The binder covered a mixed surface on its target, a PPC domain-containing protein from Bilateria. Strands and loops presented exposed phenylalanine, isoleucine and valine side chains among charged residues and accessible backbone groups, and a polar helix bordered the site.

The target sequence was: MAESALKVFPMRLTPGMELRTSLQDFVREKGLKAPFVMTCCGSVTKITLRFAQKPDGGINDIKTFNEHFEITSLVGTFSSELLEGCECHLHITLGRADGSTLSGHLVGDAIIFTTAEVVLGECTDAVFTREFDEATGFDELVVKPRKD

The starting design, a helical minibinder of 93 residues, was: VEGMTDEQLISRAYQLAANATEGTVAEFKALLEEYKEHREARERAARASGRGGTSNTPDELRAFHRDERQRQASHQFALGLQRYRREEARRQQ

Predicted structure:
Amino acid sequence: MAESALKVFPMRLTPGMELRTSLQDFVREKGLKAPFVMTCCGSVTKITLRFAQKPDGGINDIKTFNEHFEITSLVGTFSSELLEGCECHLHITLGRADGSTLSGHLVGDAIIFTTAEVVLGECTDAVFTREFDEATGFDELVVKPRKD
Amino acid sequence: VEGMTDEQLISRAYQLAANATEGTVAEFKALLEEYKEHREARERAARASGRGGTSNTPDELRAFHRDERQRQASHQFALGLQRYRREEARRQQ
């Protein structure tokens, strides 16, 4: 378990930008090795989400919604192995026009309506990687000390 | 695994998951790595064709669904490997 200092990156996304890929591009551009979402609020005109695994263990539902949403929460991390690709793990909670909520794993299609106000944090003394975990079958987060 | 399509990689992964043993781990990892390379290539192509793109294309949406099937295959392999290891431990008692 590594202790780390924190560096923060505030930004604004503008209408028509796609939320996930815009953040991935920023992480790549800045060379961040242990980034996470500290806060995000804004609005989108569309979203594609993956929902929780069903109790019977079938394939998780992935759905696209064409409606306006308020972004009330975005949380998650990005892998430092971004040289060739970007592995991000983001969960989002949205408010609908009738006040109900919708939540899931952010897959894409999150098109900014007016704005998204974002602060990314960077654990300056750590590296976030992904390594295959035989117990789950997935590439899971591994937090390593920074070697430089 | 070289030259295999996403669908072929997923199909083979399910076959290995159904019969997971210690002897299948290396092949499964190779299938997983090849699939990851395909996914990364798709993301690179998407970046090269248009930054800040609007809606995902139908092909991209289909790819998301394929990715989810691959994730299920990986999980099934992990479960199968756990069953195999429990059975092997029991035989050695």
């Amino acid at each position: 378990m590594a202790e780390s200092a924190l560096k923060v990156f505030p930004m604004r996304l503008t209408p028509g930008m796609e939320l996930r890929t815009s953040l991935q591009d920023f992480v790549r551009e800045k060379g961040l090795k242990a980034p996470f979402v500290m806060t995000c609020c804004g609005s989108v005109t569309k979203i594609t989400l993956r929902f929780a695994q069903k109790p019977d263990g079938g394939i998780n539902d992935i759905k696209t919604f064409n409606e306006h949403f308020e972004i009330t929460s975005l949380v998650g991390t990005f892998s430092s192995e971004l040289l060739e690709g970007c592995e991000c793990h983001l969960h989002i909670t949205l408010g609908r026009a009738d006040g109900s909520t919708l939540s899931g794993h952010l897959v894409g299609d999150a098109i900014i309506f007016t704005t998204a106000e974002v602060v990314l944090g960077e654990c300056t003394d750590a590296v976030f990687t992904r390594e295959f975990d035989e117990a789950t079958g997935f590439d899971e987060l591994v937090v390593k000390p920074r070697k430089d | 695994v070289e030259g295999m399509t996403d669908e072929q990689l997923i199909s083979r992964a399910y076959q290995l998951a159904a019969n997971a043993t210690e002897g299948t781990v290396a092949e499964f990892k190779a299938l997983l790595e090849e699939y990851k390379e395909h996914r990364e290539a798709r993301e690179r192509a998407a970046r090269a064709s248009g930054r800040g793109g609007t809606s995902n294309t139908p092909d991209e949406l289909r790819a998301f669904h394929r990715d989810e099937r691959q994730r299920q295959a990986s999980h099934q392999f992990a479960l199968g490997l756990q069953r195999y290891r429990r059975e092997e431990a029991r035989r050695q008692q």

The binder met this surface with its second and third helices and the loop between them. Nothing was measured in a laboratory: all structures were computed, and each effect was judged by how a prediction model rated the interface. Each step introduced mutations into the best design so far, called the template, and was compared with it.

In the first step, Q72→H in the third helix ranked better than the starting design. Glutamine had hydrogen-bonded to the backbone of target G57 and rested against target I59, and histidine did both as well. Its more rigid ring may have suited this loop, although the unchanged contacts did not explain the gain. Further along the helix, binder S74 now reached target F138, and binder L81 reached target E134. The mutation was carried forward.

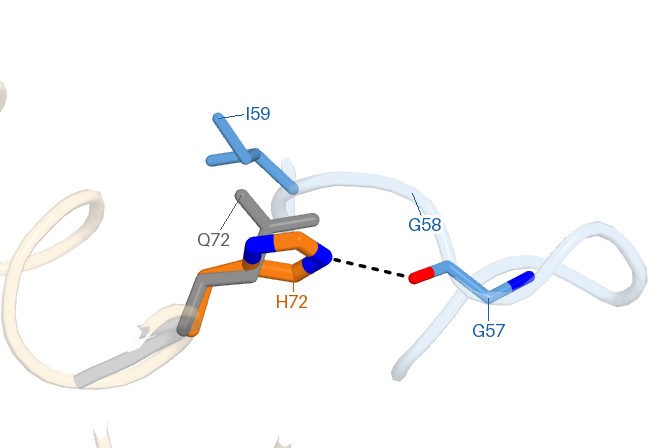
Q72→H beside target G57, G58 and I59, with the old side chain in gray, the new one in orange and target residues in blue. These views use one predicted model apiece and draw its polar contacts as dashes; some don't hold up in repeat predictions, and the text doesn't count them.

With E68→S, in the same helix, the design was far less likely to bind, by the model. Glutamate had formed a salt bridge with target R50 while lying against target I59, N60 and I62. Serine is short and uncharged, so it probably could replace neither role, and the binder could no longer be placed reliably. The template kept E68.

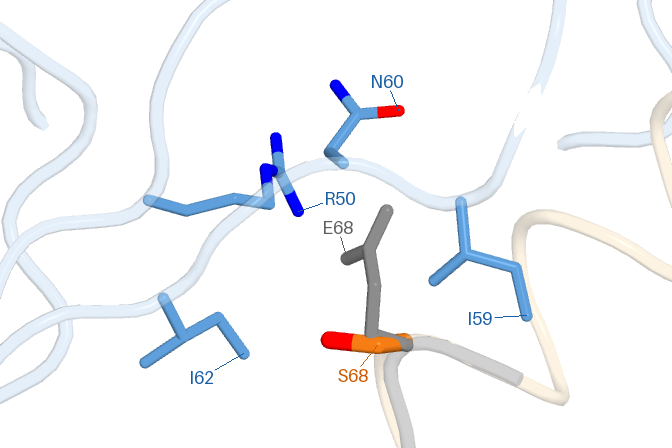
E68→S, overlaid on the template's pose, with target R50, I59, N60 and I62.

The second-helix pair K36→A + E43→A ranked far worse. The lysine had paired with target D139 and the glutamate with target R20, whereas neither alanine held a lasting contact. The binder's loop also lost hydrogen bonds to target K46 and D109. Removing the salt bridges was a plausible cause, but their separate contributions were unresolved.

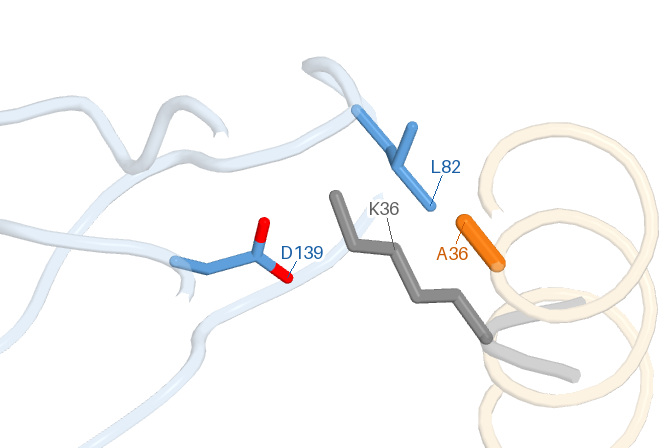
K36→A with target L82 and D139.

H65→F + S74→A, both in the third helix, was predicted to bind much more weakly. Histidine had touched target I62, and serine had sat against target G137 and F138. The variant had no dependable pose, leaving it unclear whether the larger ring, the missing hydroxyl or both were responsible.

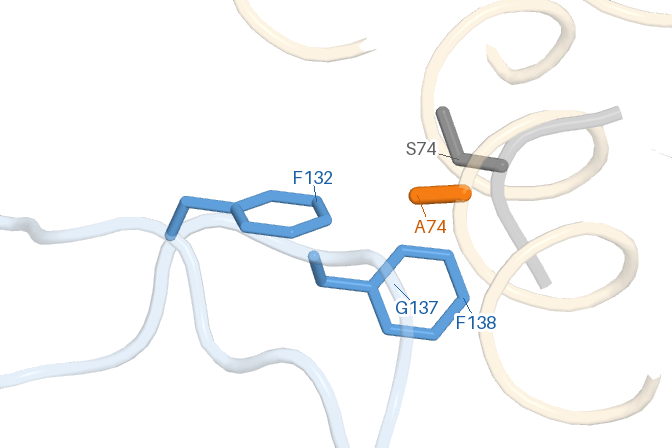
S74→A, superimposed on the template's pose, near target F132, G137 and F138.

Combining K29→A + K36→R in the second helix gave a design that ranked far worse. Binder K29 had lain against target F132, and binder K36 had formed the salt bridge to target D139. Alanine offers an aromatic ring little surface, and arginine keeps the charge but changes its reach and shape. Either could have mattered, since the model found no convincing placement for the variant.

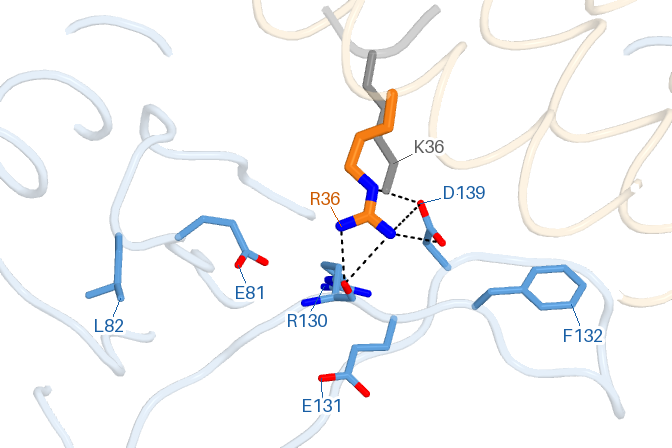
K36→R among target residues including L82, F132 and D139.

The next step, F64→L in the third helix, was predicted to bind more tightly. Phenylalanine had contacted target V107, while leucine contacted both V107 and I62 of the target. A smaller, branched side chain may have fitted these aliphatic strand residues more comfortably. Elsewhere, binder R47 moved away from target R28 and gained a hydrogen bond to target Q24, although binder S55 lost its bond to target K46. This design became the template.

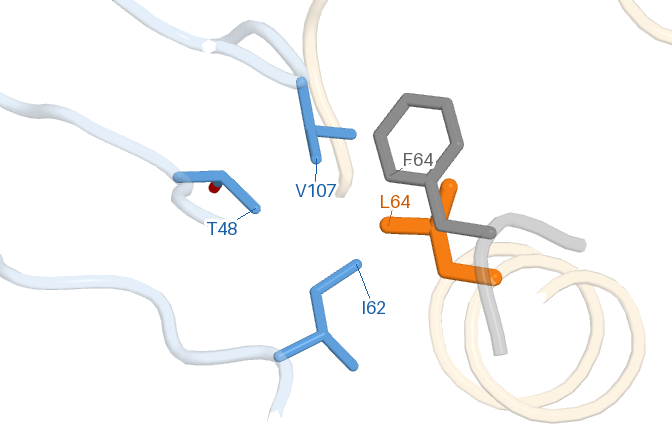
F64→L with target T48, I62 and V107.

R47→A, in the second helix, ranked worse. Arginine had reached the target's polar helix, forming a salt bridge with D25 and a hydrogen bond with Q24, and had also touched target T21 and E84. Alanine maintained none of these contacts, and the nearby bridge from binder E43 to target R20 disappeared too. The long, charged side chain apparently helped secure this edge of the interface, and it was retained.

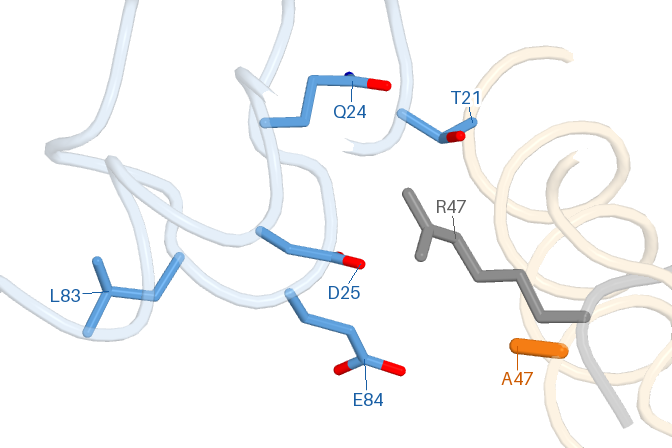
R47→A with target T21, Q24, D25, L83 and E84.

By the model, H75→F in the third helix made the design far less likely to bind. Histidine had hydrogen-bonded to the backbone of target T136. Phenylalanine preserves a flat ring but lacks the nitrogen atoms needed for that bond, which may explain why no reliable binding arrangement emerged.

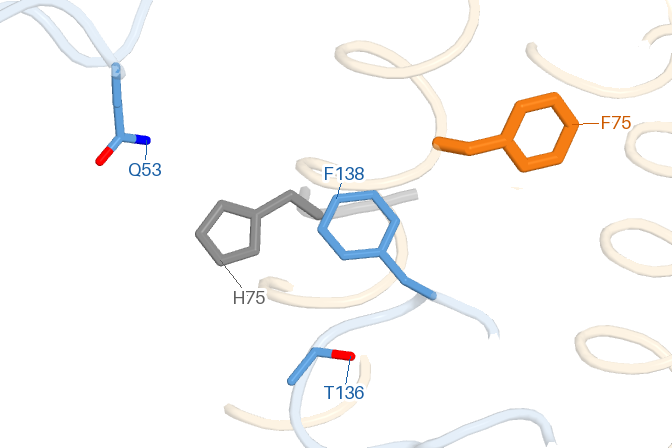
H75→F, placed on the template's pose, beside target Q53, T136 and F138.

One helical turn earlier, R71→F ranked far worse. Arginine had rested against target F138 and R50, despite sharing the latter's positive charge. Phenylalanine removed that apparent repulsion, yet left the binder's position uncertain. The arginine's length and flexible packing may have outweighed any electrostatic cost.

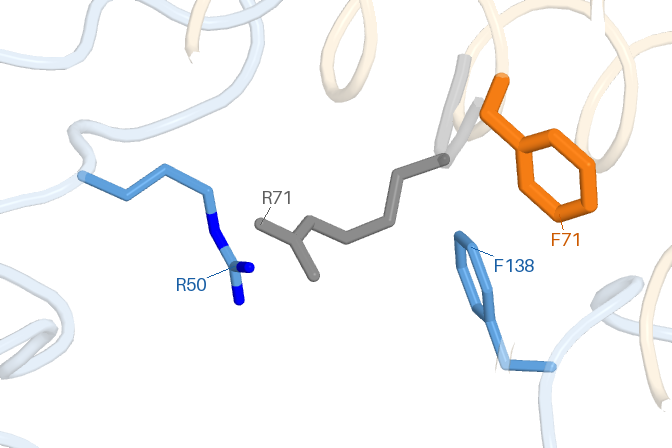
R71→F, overlaid on the template's pose, with target R50 and F138.

The variant carrying R39→W in the second helix was predicted to bind much more weakly. Arginine had made a salt bridge with target E87, whereas tryptophan found no consistent partner. The binder shifted, and its R47 lost contact with target T21. A bulky, neutral ring seemed a poor substitute for a positive charge facing an acidic residue.

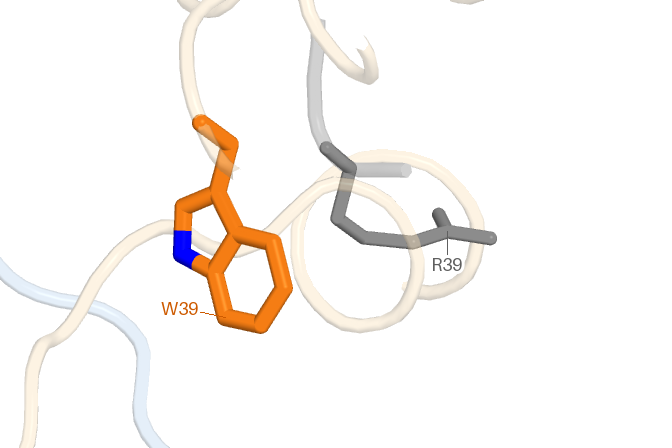
R39→W, with the template binder superimposed on the variant's pose.

K29→W + L64→M, one mutation in each contacting helix, ranked far worse. Tryptophan still met target F132, as lysine had, while methionine kept leucine's contact with target V107 but not with I62. The binder moved on the surface, and its E43 no longer paired with target R20. Neither mutation could be blamed individually.

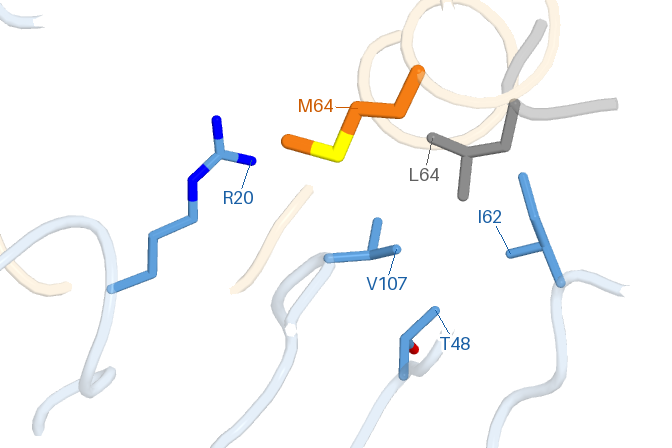
L64→M with target R20, T48, I62 and V107.

Introducing F28→R into the binder's second helix left it far less likely to bind, by the model. The phenylalanine had leaned on target F132, an aromatic pairing that shields both rings from water. A charged side chain presumably suited that patch less well, though the variant's pose was too uncertain to show how.

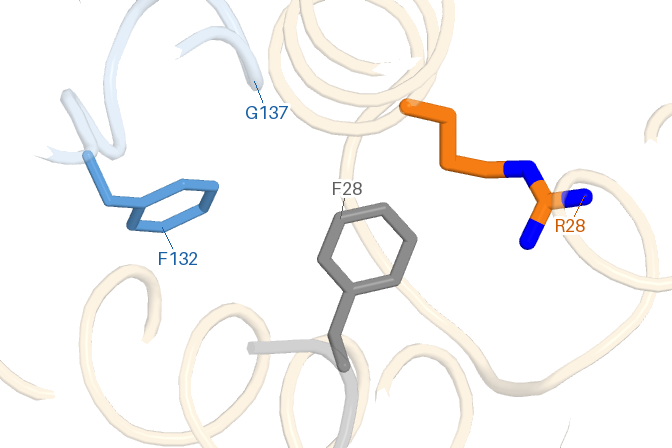
F28→R, set on the template's pose, near target F132 and G137.

L32→H + G52→A, in the second helix and the following loop, ranked better. Histidine preserved leucine's contact with target F132 and added a hydrogen bond to target D139, a reasonable match for a spot between an aromatic and an acidic residue. Glycine had only grazed target E18 and T21, whereas alanine settled against T21. Binder K29 also gained a salt bridge to target E134, while binder S74 lost contact with target F138. The benefit could not be assigned to either mutation alone, and both entered the template.

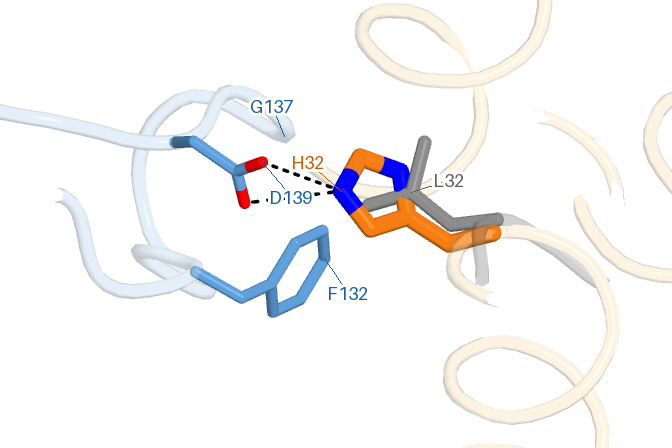
L32→H with target F132, G137 and D139.

Late in the third helix, L81→F was predicted to bind much more weakly. Leucine had lain against target E134, and with phenylalanine the model gave no trustworthy arrangement. The larger ring may have been hard to accommodate, but that modest contact did not explain so large an effect.

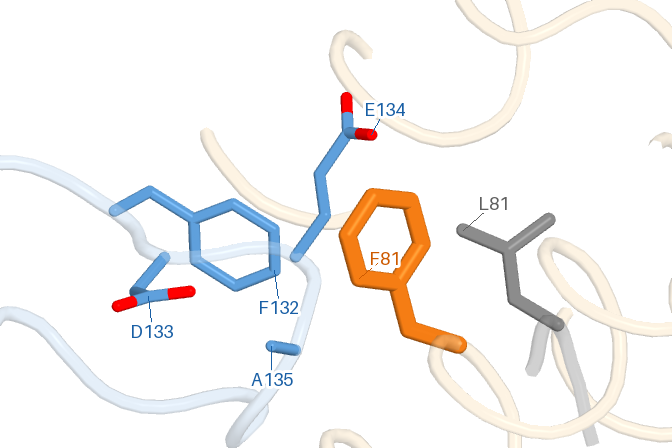
L81→F, overlaid on the template's pose, with target F132, D133, E134 and A135.

The charge reversals R44→E + E68→K, in the second and third helices respectively, ranked far worse. Arginine had contacted target E84, and the glutamate replacing it held no stable contact. Lysine at binder position 68 touched target I59 and I62, but the salt bridge to target R50 was gone. Each new residue shared the charge of the former partner, so either could have been repelled. The result was consistent with E68→S, which had also removed the acid facing target R50.

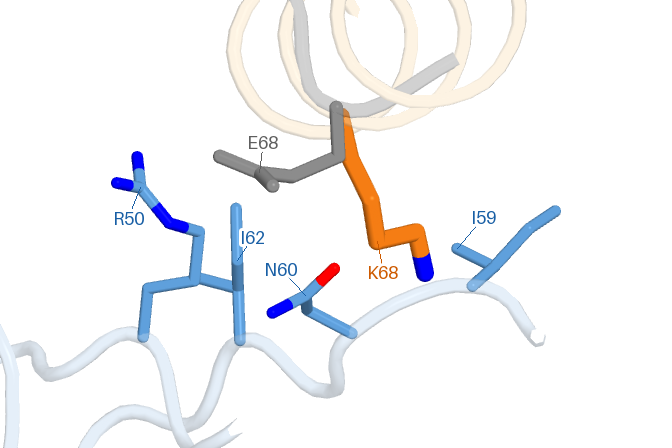
E68→K with target R50, I59, N60 and I62.

The best design of the series carried L32→H + G52→A + F64→L + Q72→H. It ranked far better than the starting design, and its interface was predicted with confidence.

Its sequence was: VEGMTDEQLISRAYQLAANATEGTVAEFKALHEEYKEHREARERAARASGRAGTSNTPDELRALHRDERQRHASHQFALGLQRYRREEARRQQ

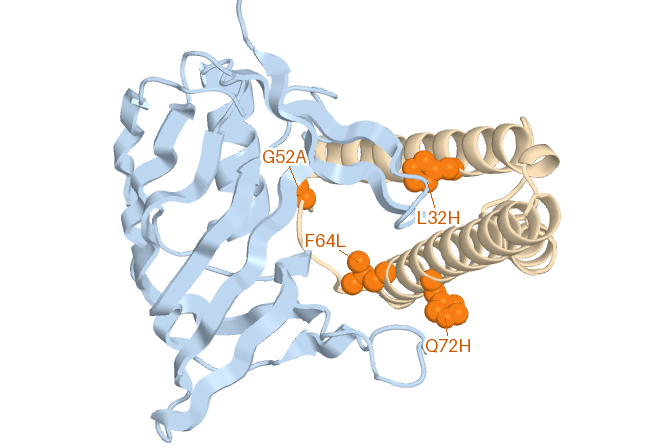
The whole final complex, with the target in pale blue, the binder in pale orange and side chains that differ from the start as orange spheres.

Overall, the predictions favored a binder that combined close packing with matched charges. In its second helix, this meant aromatic F28 against target F132, with H32, tested only alongside A52 in the loop, spanning target F132 and D139. It also meant long, basic side chains at binder positions 39 and 47, facing target E87 and D25. Support for binder K29, K36, E43 and R44 came only from paired mutations.

In the binder's third helix, the predictions favored leucine at 64 against target V107, an acid at 68 opposite target R50, arginine at 71 against target F138, and histidines at 72 and 75 able to hydrogen-bond to the target's backbone. They disfavored shortening or reversing the salt-bridging residues, placing a positive charge at binder position 28, and introducing large hydrophobic rings at binder positions 39, 71, 75 or 81.